Substitutions in a nanobody designed against SdhE

The target is the FAD assembly factor SdhE from Pseudomonadota: MSASTRSSHGLDDRRKRLLFRCWHRGTKEMDFILGRFADAHIADLSEDEVVDLERLIELADPDLYNAFNDKIVLDPVYADGIFRRIKAFTGSGTPA

The starting nanobody, numbered sequentially along its chain: EVQLVESGGGLVQPGRSLTLSCAASGFPVSENFMTWYRQAPGKQRELVAFIHNIFMFEADSVKGRFTISRDNAKNSIYLQMNSLRPEDTALYYCAAHLGSIHSDHRNSHYWGQGTQVTVSS

Predicted structure:
Amino acid sequence: MSASTRSSHGLDDRRKRLLFRCWHRGTKEMDFILGRFADAHIADLSEDEVVDLERLIELADPDLYNAFNDKIVLDPVYADGIFRRIKAFTGSGTPA
Amino acid sequence: EVQLVESGGGLVQPGRSLTLSCAASGFPVSENFMTWYRQAPGKQRELVAFIHNIFMFEADSVKGRFTISRDNAKNSIYLQMNSLRPEDTALYYCAAHLGSIHSDHRNSHYWGQGTQVTVSS
């Protein structure tokens, strides 16, 4: 079904739900890290990257925050691909 | 000061329509994540719809019947509710998620007081 709100830009519901989750983590630091990345890239992620991001955001905010700040090392299943891309996005710009 | 004021709720018969409004102050709705939630008695609060940047979403339970929209000139968001059913009976909340972390470390979510929608024959 092509409702006016969903068809306005062609983003599927999976990616819209993922965008919502990235902004609604529960801590403003993780919302900022994940949400700003999602704003910039949700439409251009590959299908594999969508799957990887969905898996990554299942981790608890303290673990993610500490991983992005190099305080812990994530299991390799999480610490490749999309994690590095988010980390590079965050580190390449001015810290918020 | 951030404020969200919902209006437009009421008692209606099944099959009718209502339009909910949420007037925001203290921030521009156009630049922030705006969400409608609802909570029926004894149930958990659930996502109904959101609007963020150019993206609009309605939950599966209301898809095709409810439409979120935004009027930047009035700094307001709306929920058009068509083909209302008794299971849509709930307190409807407008919420804003302000994405800035520059000012403090507190939760960036803000809620209105809610507006009651009751669908009953």

All structures and binding effects described here were predicted by computation, and none was measured.

(1) Predicted binding deteriorated sharply after F33M. In the starting design, the first incumbent, Phe33 of CDR1 lay against the target's Leu19, Phe20, Trp23 and His24. Methionine is also hydrophobic, but a flexible chain is probably a poor stand-in for a flat ring among so many aromatic neighbours. The mutant could not be placed reliably on SdhE, and Phe33 stayed.

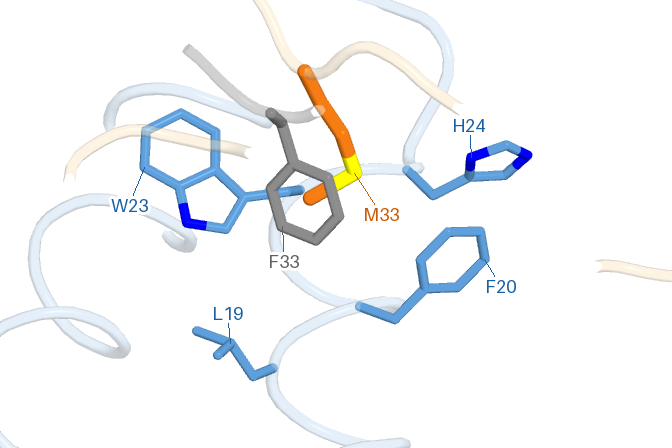
F33M, with the old side chain in gray, the new one in orange, and target residues Leu19, Phe20, Trp23 and His24 in blue. Here and below, any dashes link polar atoms that lie close in one sampled model; the description keeps to bonds found in a majority of the models.

(2) F50D came out as strongly affinity-reducing in the prediction. The binder's Phe50, in CDR2, had rested on target Lys16 and Phe20. An aspartate might seem a reasonable partner for that lysine, but no dependable complex emerged to show such a pairing. Losing the ring and putting a charge beside Phe20 were the likely costs, and the substitution was dropped.

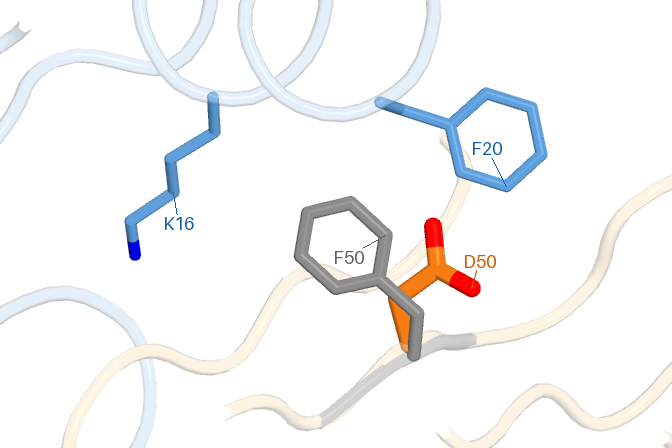
F50D overlaid on the earlier design's pose, beside target Lys16 and Phe20.

(3) With F33V, computed binding went far down. Valine is short and branches close to the backbone, so it presumably could not span the target patch from Leu19 to His24 that the binder's Phe33 had covered. The mutant's binding mode was uncertain, and the incumbent was unchanged.

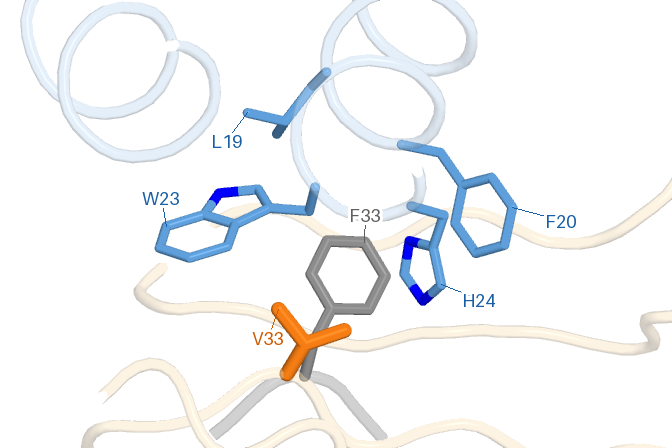
F33V with target Leu19, Phe20, Trp23 and His24.

(4) Modelled binding after F33L deteriorated badly, again without a trustworthy arrangement of the two proteins. Leucine reaches further than valine, yet it too was rejected. Taken together, the methionine, valine and leucine mutants suggested that binder position 33 needed the size and flat face of a ring against target Phe20, Trp23 and His24, as well as hydrophobicity.

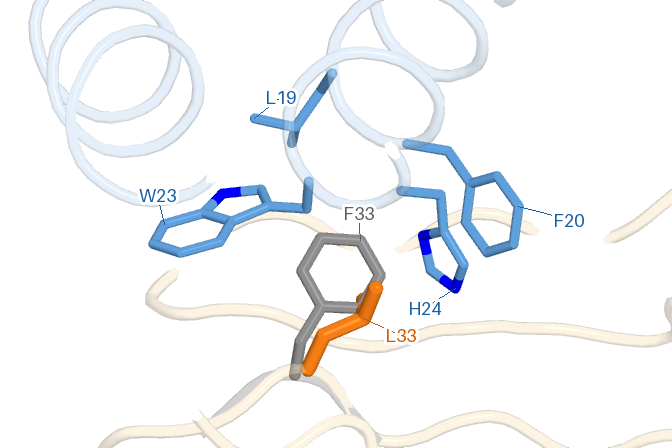
F33L among target Leu19, Phe20, Trp23 and His24.

(5) G99L was predicted to be affinity-enhancing. The binder's Gly99, in CDR3, had only grazed target Trp23 and Phe32, whereas leucine settled against Trp23. Glycine has no side chain with which to cover an indole ring, so the gain plausibly came from burying more nonpolar surface. This mutant became the incumbent.

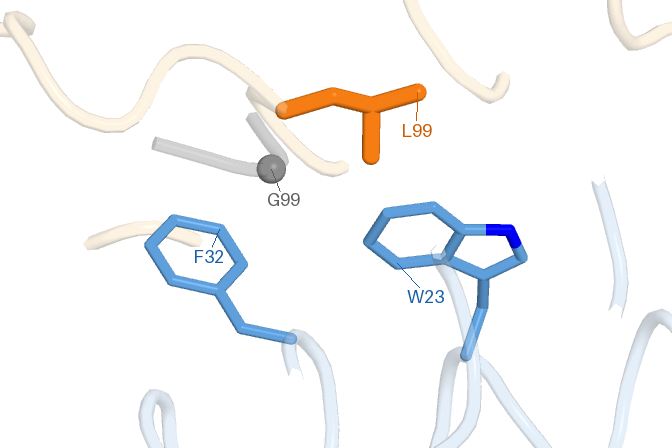
G99L next to target Trp23 and Phe32.

(6) With F50I, expected binding fell far below that of the new incumbent, and the nanobody had no well-defined position on the target. Unlike aspartate, isoleucine brought no charge to the site by target Lys16 and Phe20. That pointed to loss of the ring's shape and reach as a problem common to both substitutions. The binder kept Phe50.

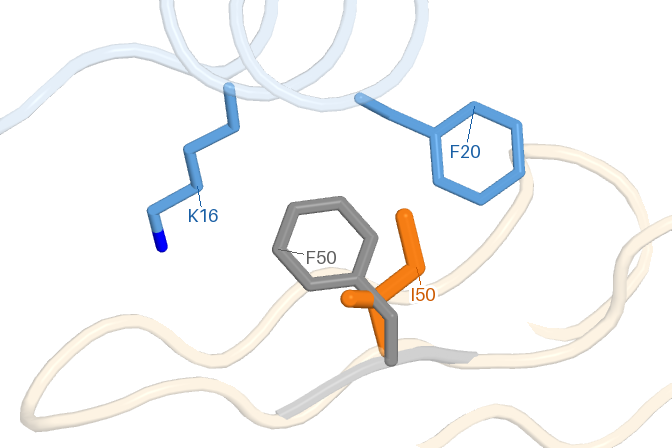
F50I superimposed on the earlier design's pose, with target Lys16 and Phe20.

(7) Predicted binding deteriorated greatly after F57Q. Phe57, in CDR2, had lain across the target's helical residues Asp13, Lys16 and Arg17. These are charged, but lysine and arginine have long hydrocarbon stems that can support a ring, and polar glutamine may have covered them poorly. The modelled complex was too uncertain to check this, and the substitution was discarded.

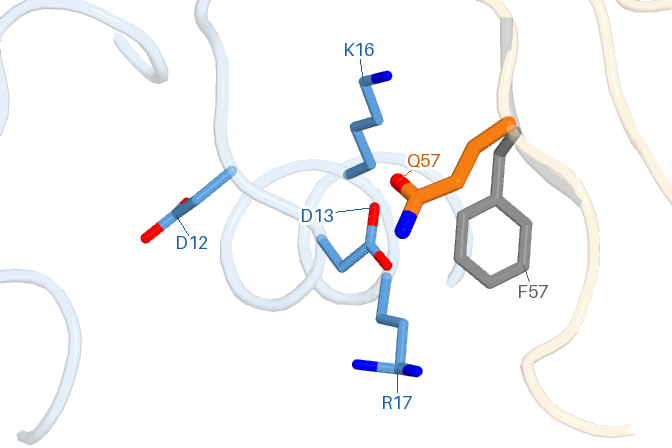
F57Q laid onto the earlier design's pose, near target Asp12, Asp13, Lys16 and Arg17.

(8) The prediction marked T35Y as severely affinity-reducing. Thr35, in CDR1, had made only light contact with target Phe20 and His24. Light contact need not mean spare room: the binder's Phe33, Tyr37, Leu47 and Phe50 already surrounded Phe20, and another ring may have crowded them. No convincing bound structure was obtained, so threonine remained.

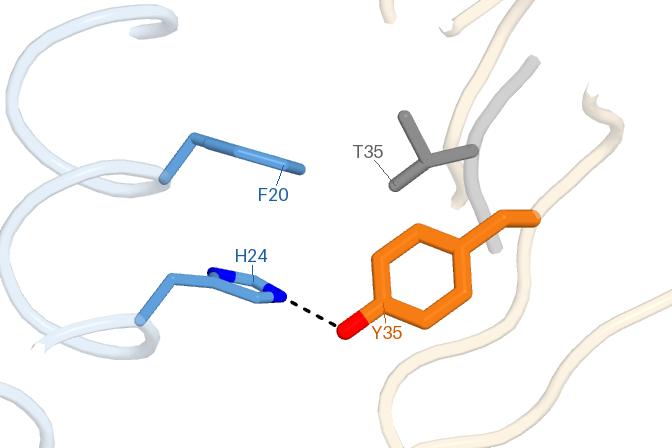
T35Y beside target Phe20 and His24.

(9) With F55Y, computed binding went up by a large margin. Phe55, in CDR2, had contacted a hydrophobic patch formed by target Leu11, Leu19 and Ile42. Tyrosine stayed against the leucines, lost the packing on Ile42 and showed no new hydrogen bond to the target, so the contacts did not explain the gain. The incumbent now carried F55Y/G99L.

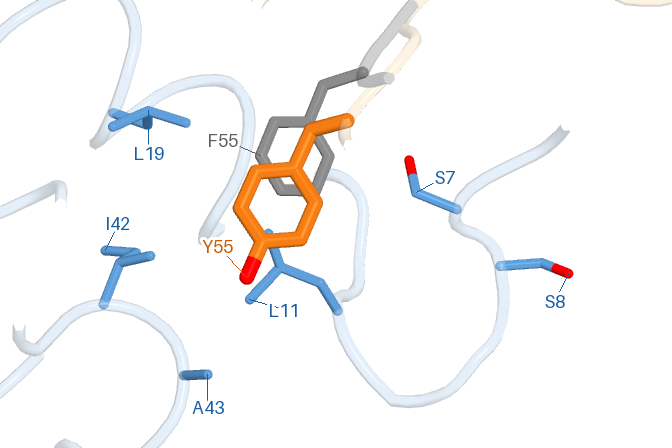
F55Y with target Ser7, Ser8, Leu11, Leu19, Ile42 and Ala43.

(10) Modelled binding after F57N deteriorated steeply. Where the binder's Phe57 had covered target Asp13, Lys16 and Arg17, the shorter asparagine reached only Lys16. In the framework, Tyr37 came away from target Phe20, and Asp60 lost its salt bridge to target Arg17. Binder His52 gained a hydrogen bond to target Trp23, evidently too little to compensate. The ring seemed to help seat the neighbouring framework, and it was retained.

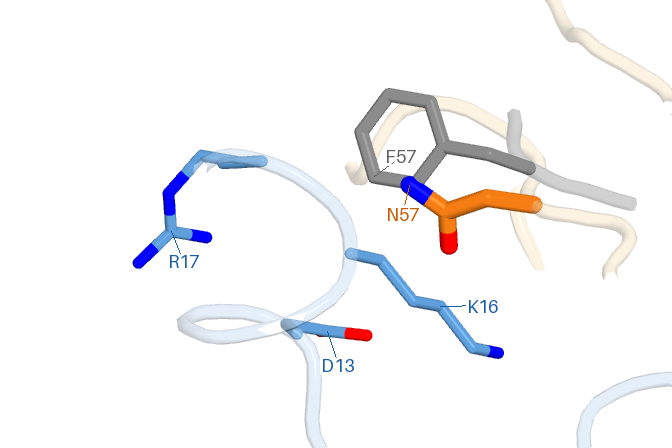
F57N alongside target Asp13, Lys16 and Arg17.

(11) F33I/L98I was computed to be strongly affinity-reducing. The binder's Ile33 still met target Trp23 and His24 but no longer Phe20, which also lost its contact with binder Tyr37. In CDR3, Leu98 had brushed target Phe32, while Ile98 found no consistent partner. A hydrogen bond from binder His52 to target Trp23 appeared here too. The earlier results made position 33 the likelier culprit, although neither substitution was tested alone. Both were dropped.

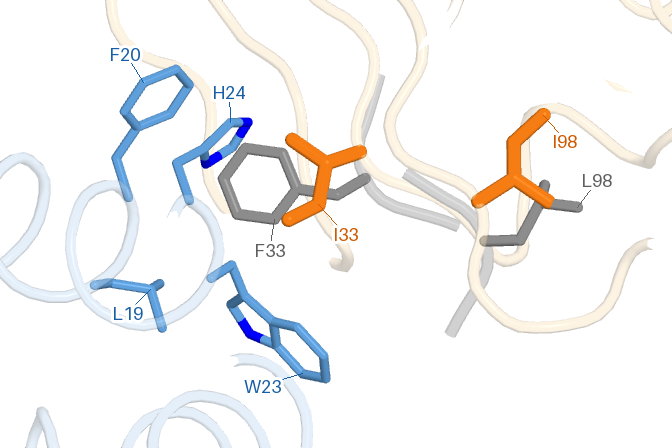
F33I/L98I with target Leu19, Phe20, Trp23 and His24.

(12) With F33L/Y55A, predicted binding went down drastically, leaving no reliable complex to inspect. The pair removed both the binder ring facing target Phe20, Trp23 and His24 and the one facing Leu11 and Leu19. Since F33L had already been very damaging by itself, the separate cost of alanine at position 55 could not be judged. The incumbent stood.

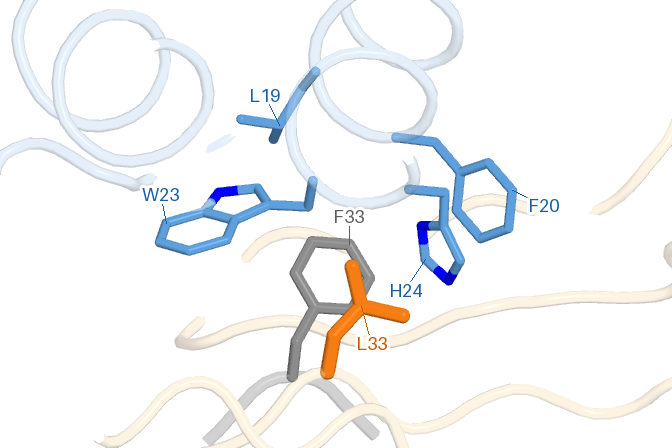
The F33L substitution with target Leu19, Phe20, Trp23 and His24.

(13) Expected binding deteriorated after H52Y. In the incumbent, His52 of CDR2 sat against target Leu19 and Asp39 and hydrogen-bonded to the latter. Tyrosine kept all of this and added packing on target Trp23. Further away, however, binder Tyr37 lost target Phe20, and the salt bridge from binder Asp60 to target Arg17 broke. The larger ring may have shifted the nanobody, trading framework contacts for a local one. His52 was kept.

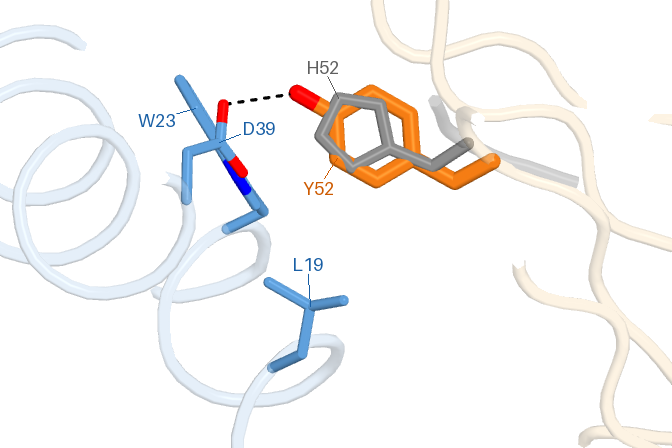
H52Y near target Leu19, Trp23 and Asp39.

(14) T35W/H52N registered as heavily affinity-reducing in the prediction, and its placement on SdhE was unresolved. Tryptophan at binder position 35 could have caused the crowding near target Phe20 and His24 suspected for tyrosine. Asparagine at 52 could have weakened the hold on target Leu19 and Asp39. The effects could not be separated, and neither substitution went forward.

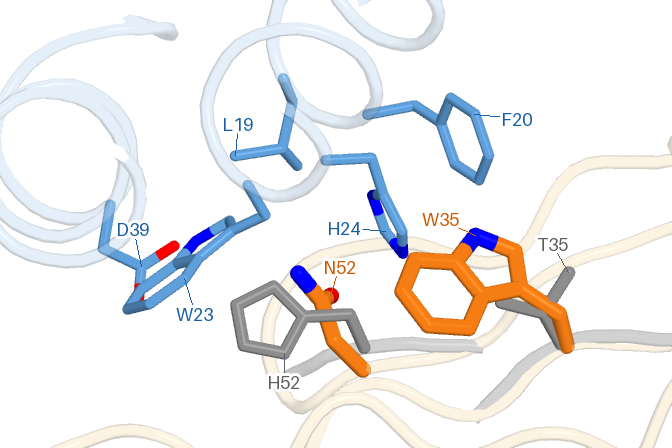
T35W/H52N overlaid on the earlier design's pose, with target Leu19, Phe20, Trp23, His24 and Asp39.

(15) With F57M/S108N, modelled binding went down. The binder's Met57 touched target Asp13, Lys16 and Arg17, as phenylalanine had. In CDR3, Ser108 had scarcely reached target Lys28 and Asp31, whereas Asn108 leaned on Lys28 and hydrogen-bonded to Asp31. Yet the framework links from Tyr37 to target Phe20 and from Asp60 to target Arg17 disappeared. The same losses had followed F57N, which cast suspicion on position 57 without proving it responsible. The pair was set aside.

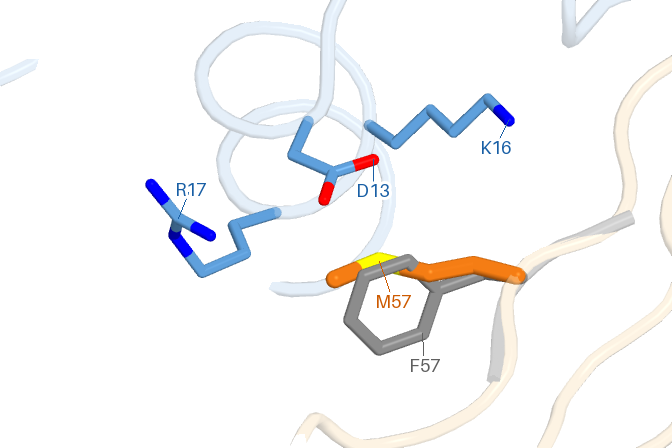
The F57M substitution beside target Asp13, Lys16 and Arg17.

(16) Predicted binding after F50D, this time on the F55Y/G99L incumbent, deteriorated severely. Once more the complex could not be modelled with confidence. The gains made elsewhere apparently did not free the binder from needing Phe50 against target Lys16 and Phe20, and the incumbent held.

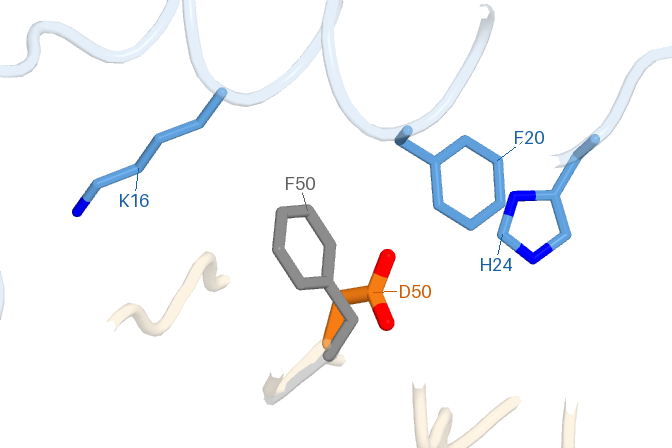
F50D superimposed on the earlier design's pose, near target Lys16, Phe20 and His24.

(17) Y55S/L99W was predicted to be strongly affinity-reducing. The binder's Trp99 kept leucine's contact with target Trp23 and extended onto Phe32. Ser55, though, only skimmed target His9, Leu11 and Leu19, where tyrosine had packed against the leucines. Uncovering that hydrophobic patch was a plausible cause, but a penalty from the bulky tryptophan could not be excluded. Tyr55 and Leu99 stayed.

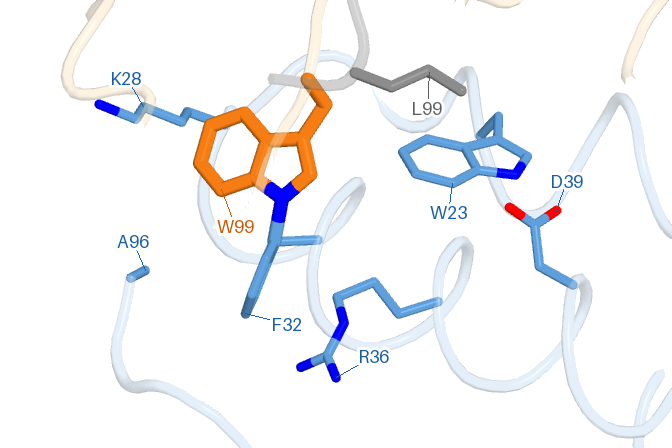
The L99W substitution with target Trp23, Lys28, Phe32, Arg36 and Asp39.

(18) With H97S/L98M, computed binding went down. His97, in CDR3, had nestled against target Trp23 and Asp31, hydrogen-bonding to Asp31 and to the backbone of Trp23. Serine replaced these contacts with a hydrogen bond to target His24, and Met98 gave up leucine's faint touch on target Phe32. Taking a partner away from Asp31 probably mattered, although the pair did not isolate that effect. Neither substitution was adopted.

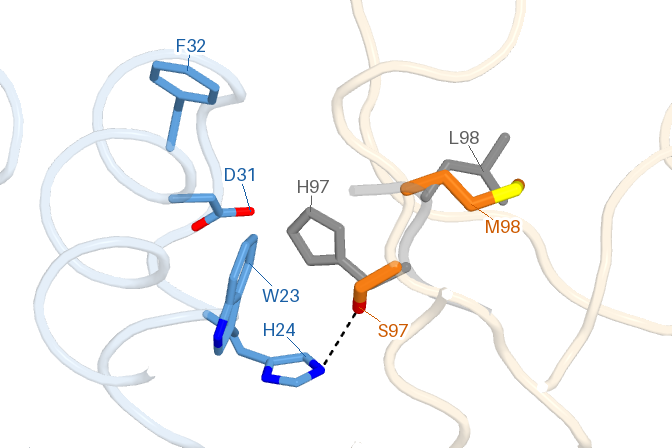
H97S/L98M with target Trp23, His24, Asp31 and Phe32.

(19) Predicted binding improved after H97K/S108N. The binder's Lys97 exchanged histidine's hydrogen bonds for a salt bridge with target Asp31, while lying along Trp23, His24 and Asp31. Binder Asn108 also hydrogen-bonded to Asp31 and packed against target Lys28 and Phe32, a fuller engagement than serine's. Elsewhere in CDR3, Leu99 gained a backbone hydrogen bond to target Arg36, and Ile101 came to rest on target Lys28. Giving the carboxylate both a positive charge and an amide donor may have seated the whole loop better. The credit belonged to the pair, and both joined the incumbent.

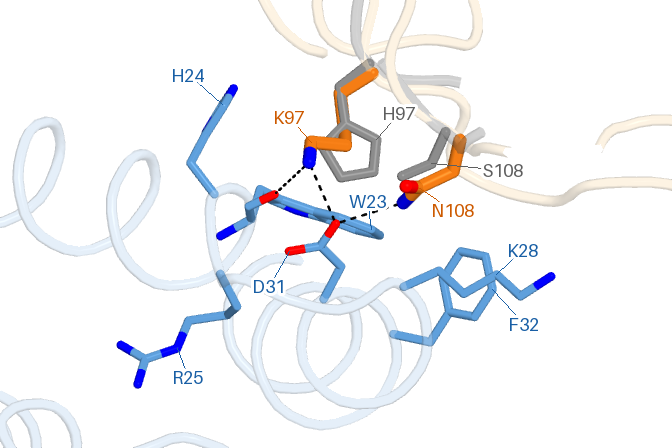
H97K/S108N with target Trp23, His24, Arg25, Lys28, Asp31 and Phe32.

The best design of the series carried F55Y/H97K/G99L/S108N, ranked far above the start in predicted binding, and had a confidently modelled interface. Its sequence was: EVQLVESGGGLVQPGRSLTLSCAASGFPVSENFMTWYRQAPGKQRELVAFIHNIYMFEADSVKGRFTISRDNAKNSIYLQMNSLRPEDTALYYCAAKLLSIHSDHRNNHYWGQGTQVTVSS

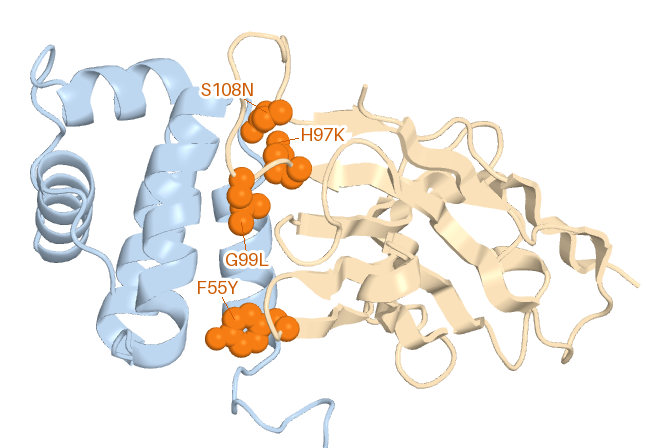
The whole final complex, with SdhE in pale blue, the nanobody in pale orange, and side chains that differ from the start as orange spheres.

Against SdhE, the predictions favored aromatic coverage of the helical surface running from target Asp13 to Trp23. That meant phenylalanine at binder position 33 for target Phe20, Trp23 and His24, at 50 for Lys16 and Phe20, and at 57 for Asp13, Lys16 and Arg17. Tyrosine was preferred at binder position 55, over target Leu11 and Leu19, and histidine at 52, facing target Asp39. In CDR3, they favored leucine at 99 against target Trp23, and lysine at 97 together with asparagine at 108 around target Asp31.

The predictions argued against aliphatic or polar replacements for those phenylalanines, and against large rings at binder position 35. Small side chains at 55 or 97 also fared poorly, though only paired substitutions tested them. The framework contacts, binder Tyr37 on target Phe20 and binder Asp60 with target Arg17, looked worth preserving too: every mutant seen to lose either ranked below its incumbent, even when the substituted residue had gained contacts of its own.